Interviewer: A leucine sits on a long loop of the target, with binder side chains gathered around it. The target is ADP-ribosyl-(dinitrogen reductase) hydrolase from Pseudomonadota, or possibly one domain of it.

Its sequence is: MAIIISPGIAKKLAEKHGVRPEEVGQCFANRTGKYLLDTRAKHLTNPITRWFISETDQGRKLKVAFIPEGGDTFIRSAFEPDTNEISIYSKYGT

The starting 81-residue minibinder is: MTIDEVLAAAERVVAALERGPDPVLFPLLITLIKTADARMKAEGASKEQDRRFDNIKVRFSKLLGQDPKIYLKQKKLKDRR

The predicted pose of the binder on its target:
Amino acid sequence: MAIIISPGIAKKLAEKHGVRPEEVGQCFANRTGKYLLDTRAKHLTNPITRWFISETDQGRKLKVAFIPEGGDTFIRSAFEPDTNEISIYSKYGT
Amino acid sequence: MTIDEVLAAAERVVAALERGPDPVLFPLLITLIKTADARMKAEGASKEQDRRFDNIKVRFSKLLGQDPKIYLKQKKLKDRR
């Protein structure tokens, strides 16, 4: 099992969100909650996109979205969540 | 197809999936949901069409084994990627 961040996704994470690939890996390693499914119609994928909120080693809170496929984890995005995303994850993802 | 025809098709497919898993119908439901969403956003949707769509999405959440309250809250989130 590998965490896969394509060059295009890595560029988006850096430029749009200021997130480094190592921070994504840290969020997986530090995860204590569940994966939730993203079922919003505009964001619907097959396989269904999973998401969670975790912290980097420095304590930065990130929402990470990914697709599991073939035993690998394909990163879709990672960014600092807003209060609504934190609230949903706190209630349903813990 | 009209918005109503897409919604009716999605309703039939979700009903079939509620009776048992089907590897052909599941991707079809995803396509119908995305199509309905895109058409409703582009053309505008009636309150009744919105209600039907939300009901389909609640049923879809249940098929996935996820609490449909999560969908109801998620749909209000900003579109960020």
């Amino acid at each position: 099992m590998a965490i896969i961040i394509s060059p295009g996704i890595a560029k988006k994470l850096a430029e749009k969100h200021g997130v480094r690939p190592e921070e994504v890996g840290q969020c997986f390693a530090n995860r204590t909650g569940k994966y939730l499914l993203d079922t919003r119609a505009k964001h619907l994928t097959n396989p269904i996109t999973r998401w969670f909120i975790s912290e980097t080693d420095q304590g930065r809170k990130l929402k990470v979205a990914f697709i599991p496929e073939g035993g690998d984890t394909f990163i879709r995005s990672a960014f600092e969540p807003d209060t609504n995303e934190i609230s949903i994850y706190s209630k349903y993802g813990t | 197809m009209t918005i109503d025809e897409v919604l009716a098709a999605a309703e039939r497919v979700v009903a079939a999936l509620e009776r048992g898993p089907d590897p052909v119908l599941f991707p079809l439901l995803i396509t119908l949901i995305k199509t309905a969403d895109a058409r409703m956003k582009a053309e505008g949707a009636s309150k009744e069409q919105d209600r039907r769509f939300d009901n389909i999405k609640v049923r879809f959440s249940k098929l996935l084994g996820q609490d449909p309250k999560i969908y109801l809250k998620q749909k209000k989130l900003k579109d960020r990627r």

How do they meet?

Designer: Every structure and binding outcome here is predicted, not measured. That leucine is the target's L44, and the binder's second and third helices lie against its loop. The fourth helix meets target I88 and Y92, and the tail runs past target F79 and H43. Each variant is compared with the baseline, the best design so far.

Interviewer: With R to D at position 81, does the binder hold the target as well as before?

Designer: Yes, and it is predicted to hold even better. At the tail's tip, arginine lies against target H43, close to the positive R76. Aspartate instead forms a salt bridge with target K12, hydrogen-bonds to S77 and rests on F79. Removing a positive charge from this basic patch probably helps. D81 joins the baseline.

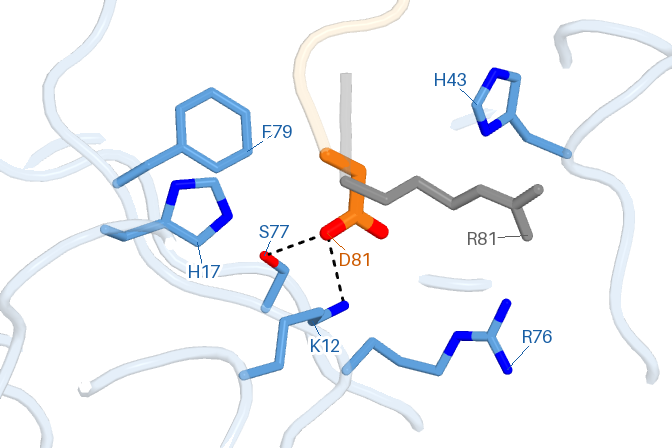
R to D at position 81, old side chain gray and new orange, with target K12, R76, S77 and F79 in blue. Each close-up shows one of several predicted models, with close polar atoms joined by dashes; the text goes by what most predictions agree on, which may be fewer bonds.

Interviewer: Is I to W at position 70 bad news for binding?

Designer: Yes, the prediction is worse. In the fourth helix, isoleucine touches target Y92, while tryptophan also reaches L36, W51 and I88. However, binder F53, K57 and K69 lose contacts, suggesting that the bulky ring shifts the fit. I70 stays.

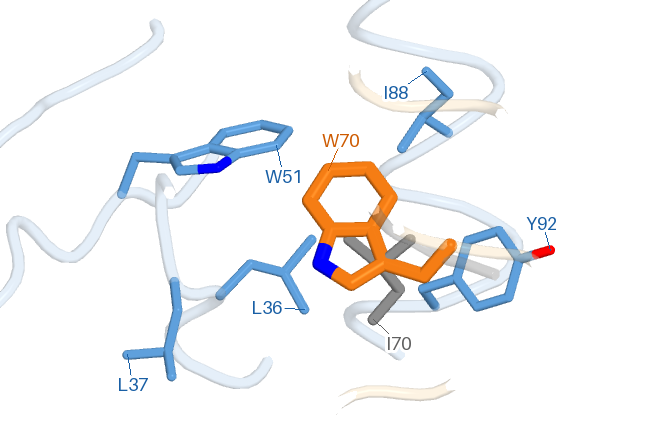
I to W at position 70, with target L36, W51, I88 and Y92.

Interviewer: After F to Y at position 60 and D to E at position 81, does binding go down?

Designer: Yes, predicted binding falls. The third-helix tyrosine keeps target L44 and adds a hydrogen bond to the T39 backbone. The longer glutamate trades the salt bridge with target K12 for R40 and K63, but approaches the negative D38 and E85. Neither edit can be blamed alone, and neither is kept.

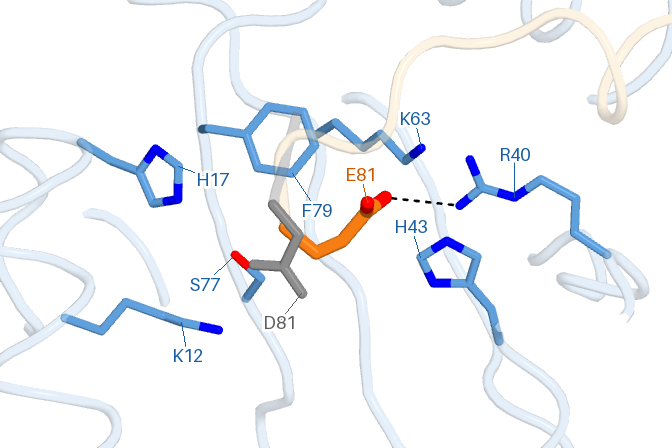
D to E at position 81, with target K12, R40 and K63.

Interviewer: How would you tag K to L at position 75: better, worse or tie?

Designer: Worse, as modelled. This fourth-helix lysine only grazes target R40, and leucine finds no lasting partner. Elsewhere some contacts form and others vanish, including binder D81's salt bridge to target K12. The local contacts don't explain the result. K75 stays.

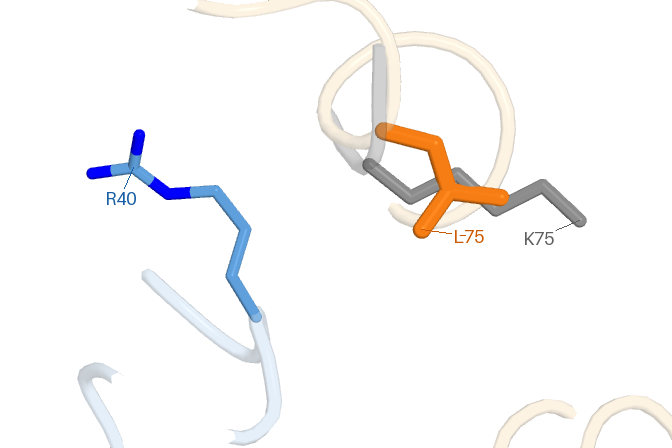
K to L at position 75, with target R40.

Interviewer: Does Q to W at position 66 make a stronger binder than the baseline?

Designer: No, it is predicted to be far weaker. This loop glutamine hydrogen-bonds to the backbone of target L37. Tryptophan lies against L36 and L37 without that bond, and binder L64 loses target I48. Extra hydrophobic surface seems a poor substitute for a well-placed polar group, so Q66 remains.

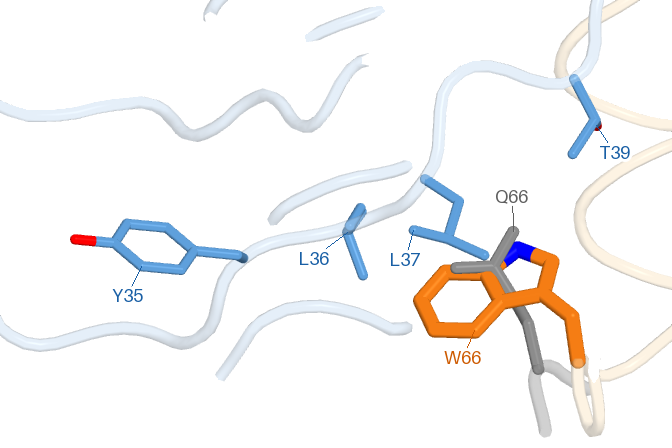
Q to W at position 66, with target L36 and L37.

Interviewer: Is D to I at position 81 better, worse or the same?

Designer: About the same in the prediction. Isoleucine gives up the salt bridge to target K12, but leans on H43 and R76 and bonds to S77 through its own backbone. A negative charge appears dispensable in this setting. The baseline keeps D81.

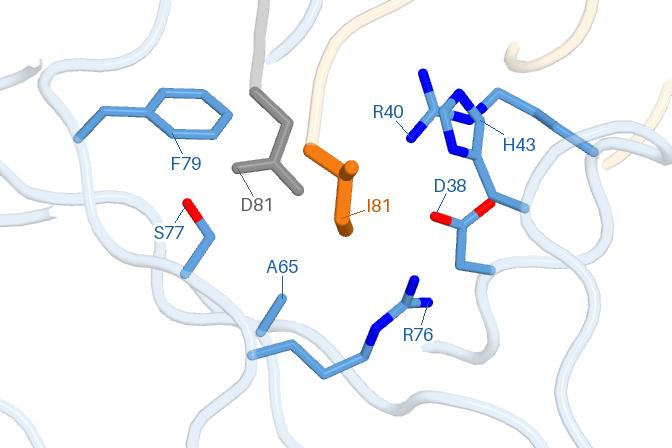
D to I at position 81, with target H43, R76 and S77.

Interviewer: Does the variant with I to V at position 30 hold on as well as before?

Designer: No, it is expected to hold less well. From the second helix, isoleucine spans target L44 and N46. Valine, one carbon smaller, reaches only L44, so the lost reach is a plausible cause. I30 stays.

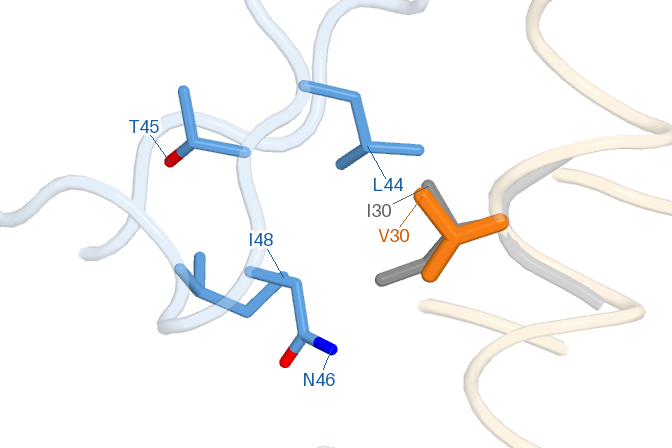
I to V at position 30, with target L44 and N46.

Interviewer: Is F to E at position 26 bad news?

Designer: Neither good nor bad, by the prediction. The second-helix phenylalanine rests on target I48, while glutamate makes no consistent contact. That packing seems expendable, though F26 is retained.

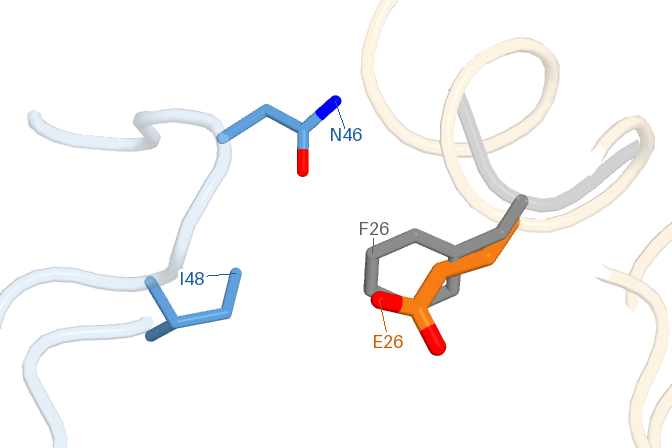
F to E at position 26, with target N46 and I48.

Interviewer: Does binding drop after F to L at position 53?

Designer: No, computed binding stays level. The third-helix ring touches target A41, and leucine lets that contact go, which suggests it contributes little. The baseline is unchanged.

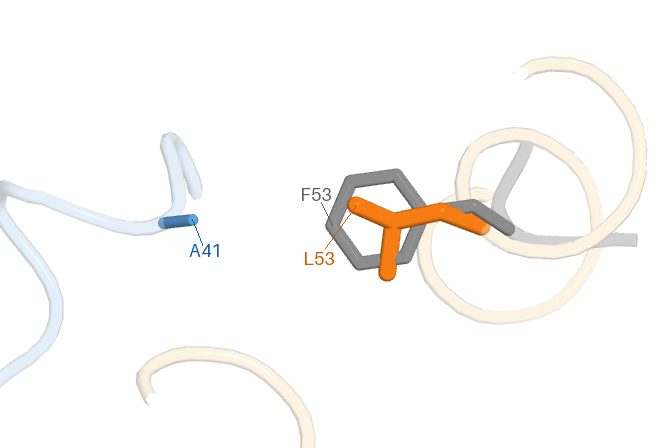
F to L at position 53, with target A41.

Interviewer: Better, worse or tie for K to Q at position 34 with L to M at position 64?

Designer: Worse, by a large predicted margin. The second-helix lysine hydrogen-bonds to the target backbone at K42 and L44, whereas glutamine keeps only the L44 bond. In the third helix, methionine covers target L37 and I48 as leucine does. The binder's tail also changes partners. The lost backbone bond may matter, but the edits' effects cannot be separated. Both are dropped.

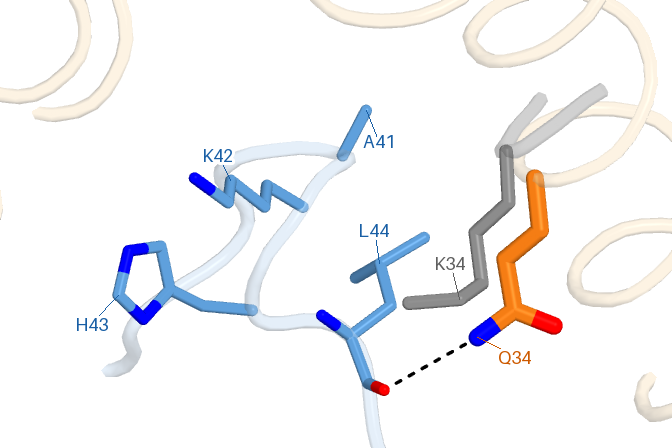
K to Q at position 34, with target K42 and L44.

Interviewer: Is the binder stronger with I to E at position 30 and L to K at position 77?

Designer: No, it is predicted to be far weaker, with no reliable bound arrangement. In the baseline, binder I30 lies on target L44 and N46, and binder L77 on target N84, E85 and I88. Burying charges is costly, which may explain this, though either edit could be responsible. Neither is kept.

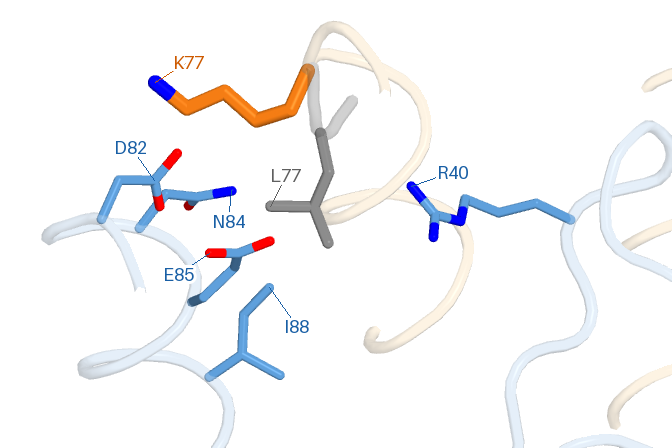
L to K at position 77, with target N84, E85 and I88.

Interviewer: Is Q to E at position 74 better, worse or the same as the baseline?

Designer: Better, as computed. This fourth-helix glutamine bonds to the backbone of target L37. Glutamate instead hydrogen-bonds to W51 and to both the backbone and side chain of T39, while staying against R40. Those bonds may outweigh repulsion from nearby target D38. E74 is carried forward.

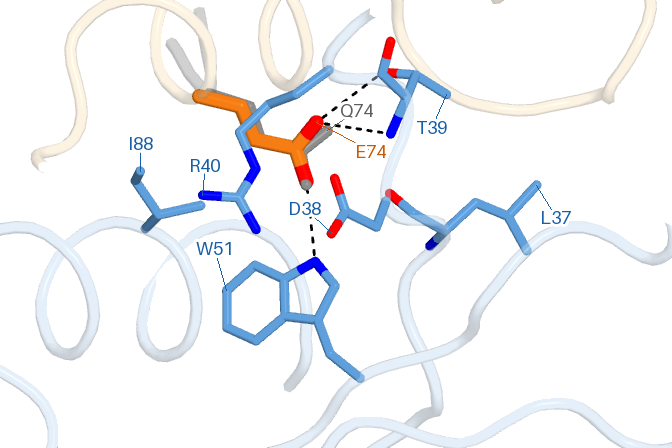
Q to E at position 74, with target D38, T39, R40 and W51.

Interviewer: With D to N at position 81, does the binder hold as well?

Designer: No, its predicted hold is much weaker. In this baseline, aspartate pairs with target R40, rests on H43 and F79, and bonds through its backbone to K12 and S77. Asparagine exchanges these for hydrogen bonds to target K16 and H17. Since uncharged isoleucine is tolerated in the earlier baseline, leaving the spot beside S77 may matter more than charge alone. D81 stays.

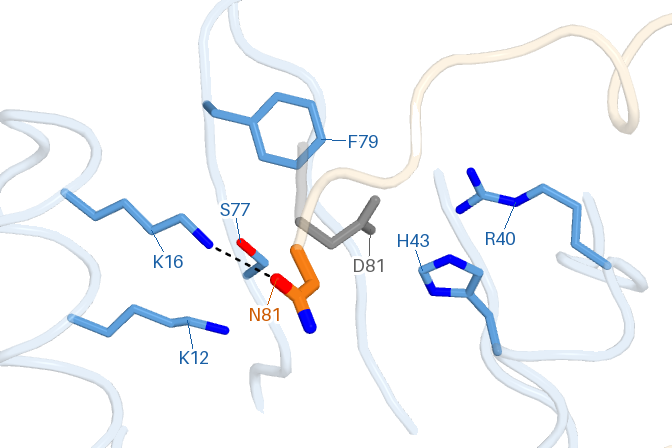
D to N at position 81, with target K16, R40, H43 and S77.

Interviewer: Is it bad news to combine P to Q at position 27 with K to M at position 57?

Designer: No, the prediction improves. In the second helix, proline hardly reaches target N46, while glutamine hydrogen-bonds to it. In the third, methionine gives up lysine's bond to the target T39 backbone and only brushes T39 and L44. The new bond could help, as could replacing a helix proline, but neither edit earns the credit alone. Both enter the baseline.

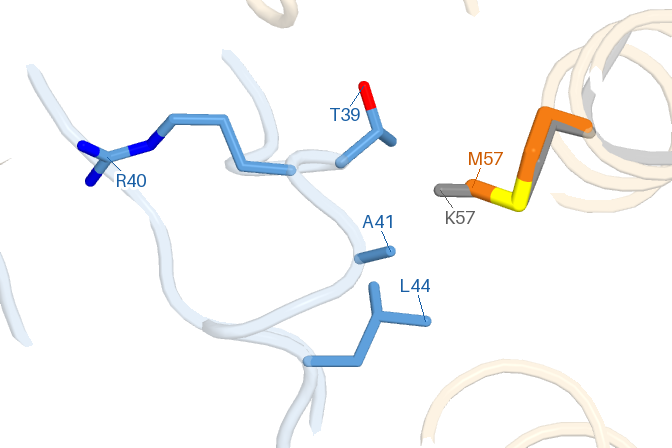
K to M at position 57, with target T39 and L44.

Interviewer: After D to Q at position 37, does binding go down?

Designer: No, it is predicted to stay level. Both side chains sit against target A41 from the second helix, so this contact apparently needs no charge. D37 remains.

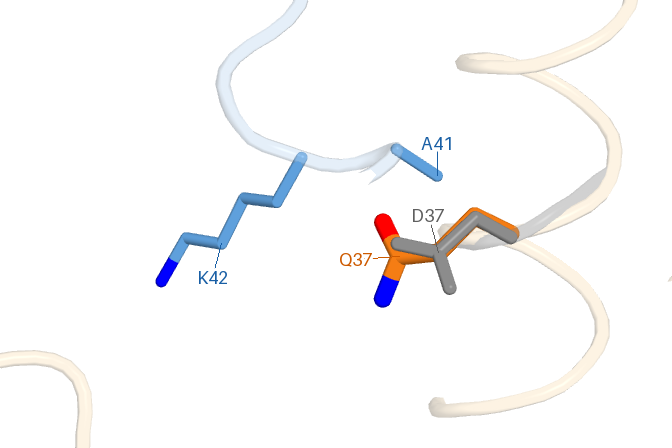
D to Q at position 37, with target A41 and K42.

Interviewer: Which tag fits E to Q at position 74: better, worse or tie?

Designer: A predicted tie. The restored glutamine loses the bond to target W51 but avoids the charge conflict with D38. It regains the L37 backbone and, unlike before, also bonds to T39. Reaching T39 may therefore count for more than the charge. E74 stays.

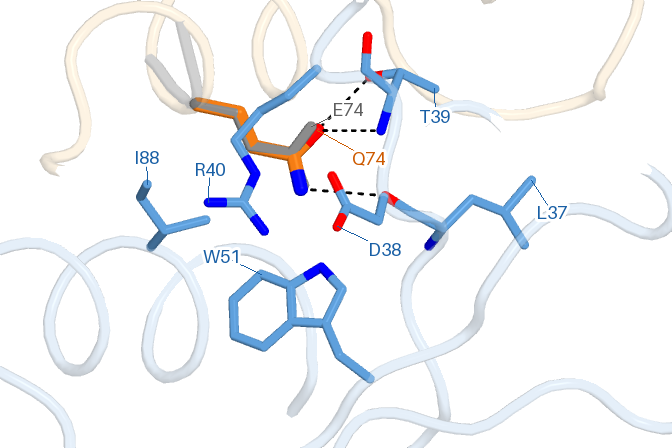
E to Q at position 74, with target L37, D38, T39 and W51.

Interviewer: Does I to A at position 33 give a stronger binder?

Designer: No, an equivalent one, as modelled. The second-helix isoleucine covers target A41 and L44, which alanine scarcely reaches. Binder I30 and M57 pick up contacts with those residues, perhaps compensating. I33 is retained.

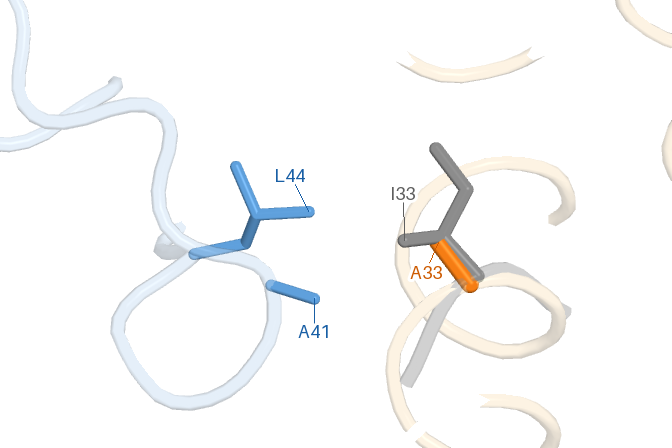
I to A at position 33, with target A41 and L44.

Interviewer: And K to A at position 73: better, worse or the same?

Designer: The same, in predicted binding. From the fourth helix, lysine lies along target I88 and Y92, while alanine keeps only I88. The long side chain seems optional, and the baseline stands.

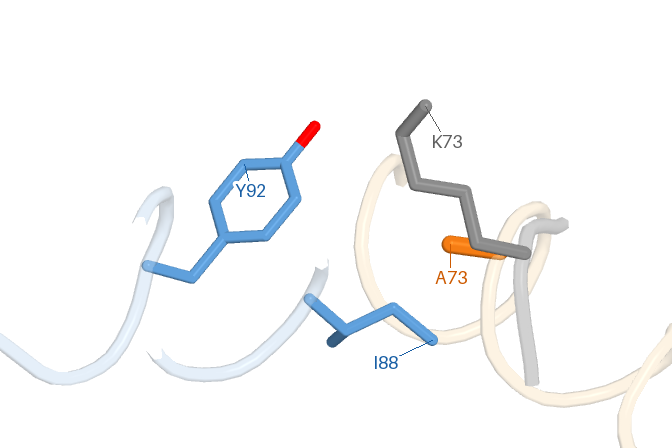
K to A at position 73, with target I88 and Y92.

Interviewer: Which design comes out best overall?

Designer: The one carrying R to D at position 81, Q to E at position 74, P to Q at position 27 and K to M at position 57. It is predicted to bind far better than the start, with a confidently modelled interface.

Its sequence is: MTIDEVLAAAERVVAALERGPDPVLFQLLITLIKTADARMKAEGASKEQDRRFDNIMVRFSKLLGQDPKIYLKEKKLKDRD

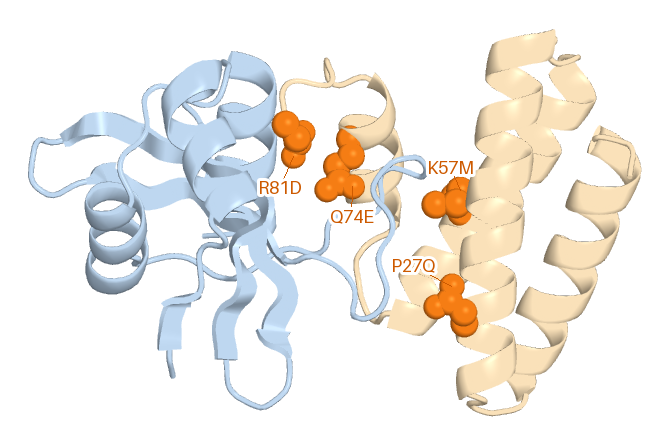
The final complex, target pale blue and binder pale orange, with the changed side chains as orange spheres.

Interviewer: What does this target want from a binder?

Designer: The predictions favor hydrophobic packing around the target's L44 loop, together with hydrogen bonds to its backbone. On the binder, that means isoleucine's reach at position 30, glutamine at 66, and glutamate or glutamine at 74, placed to meet target T39. At position 81 they favor aspartate beside target S77, with isoleucine comparable in an earlier baseline. Binder Q27, K34, M57, F60, L64 and L77 belong to the preferred design, though their evidence comes only from paired edits.

Binder positions 26, 33, 37, 53 and 73 each tolerate a substitution individually. The predictions disfavor tryptophan at 66 or 70, valine at 30, leucine at 75, arginine or asparagine at 81, and charges at 30 and 77 together.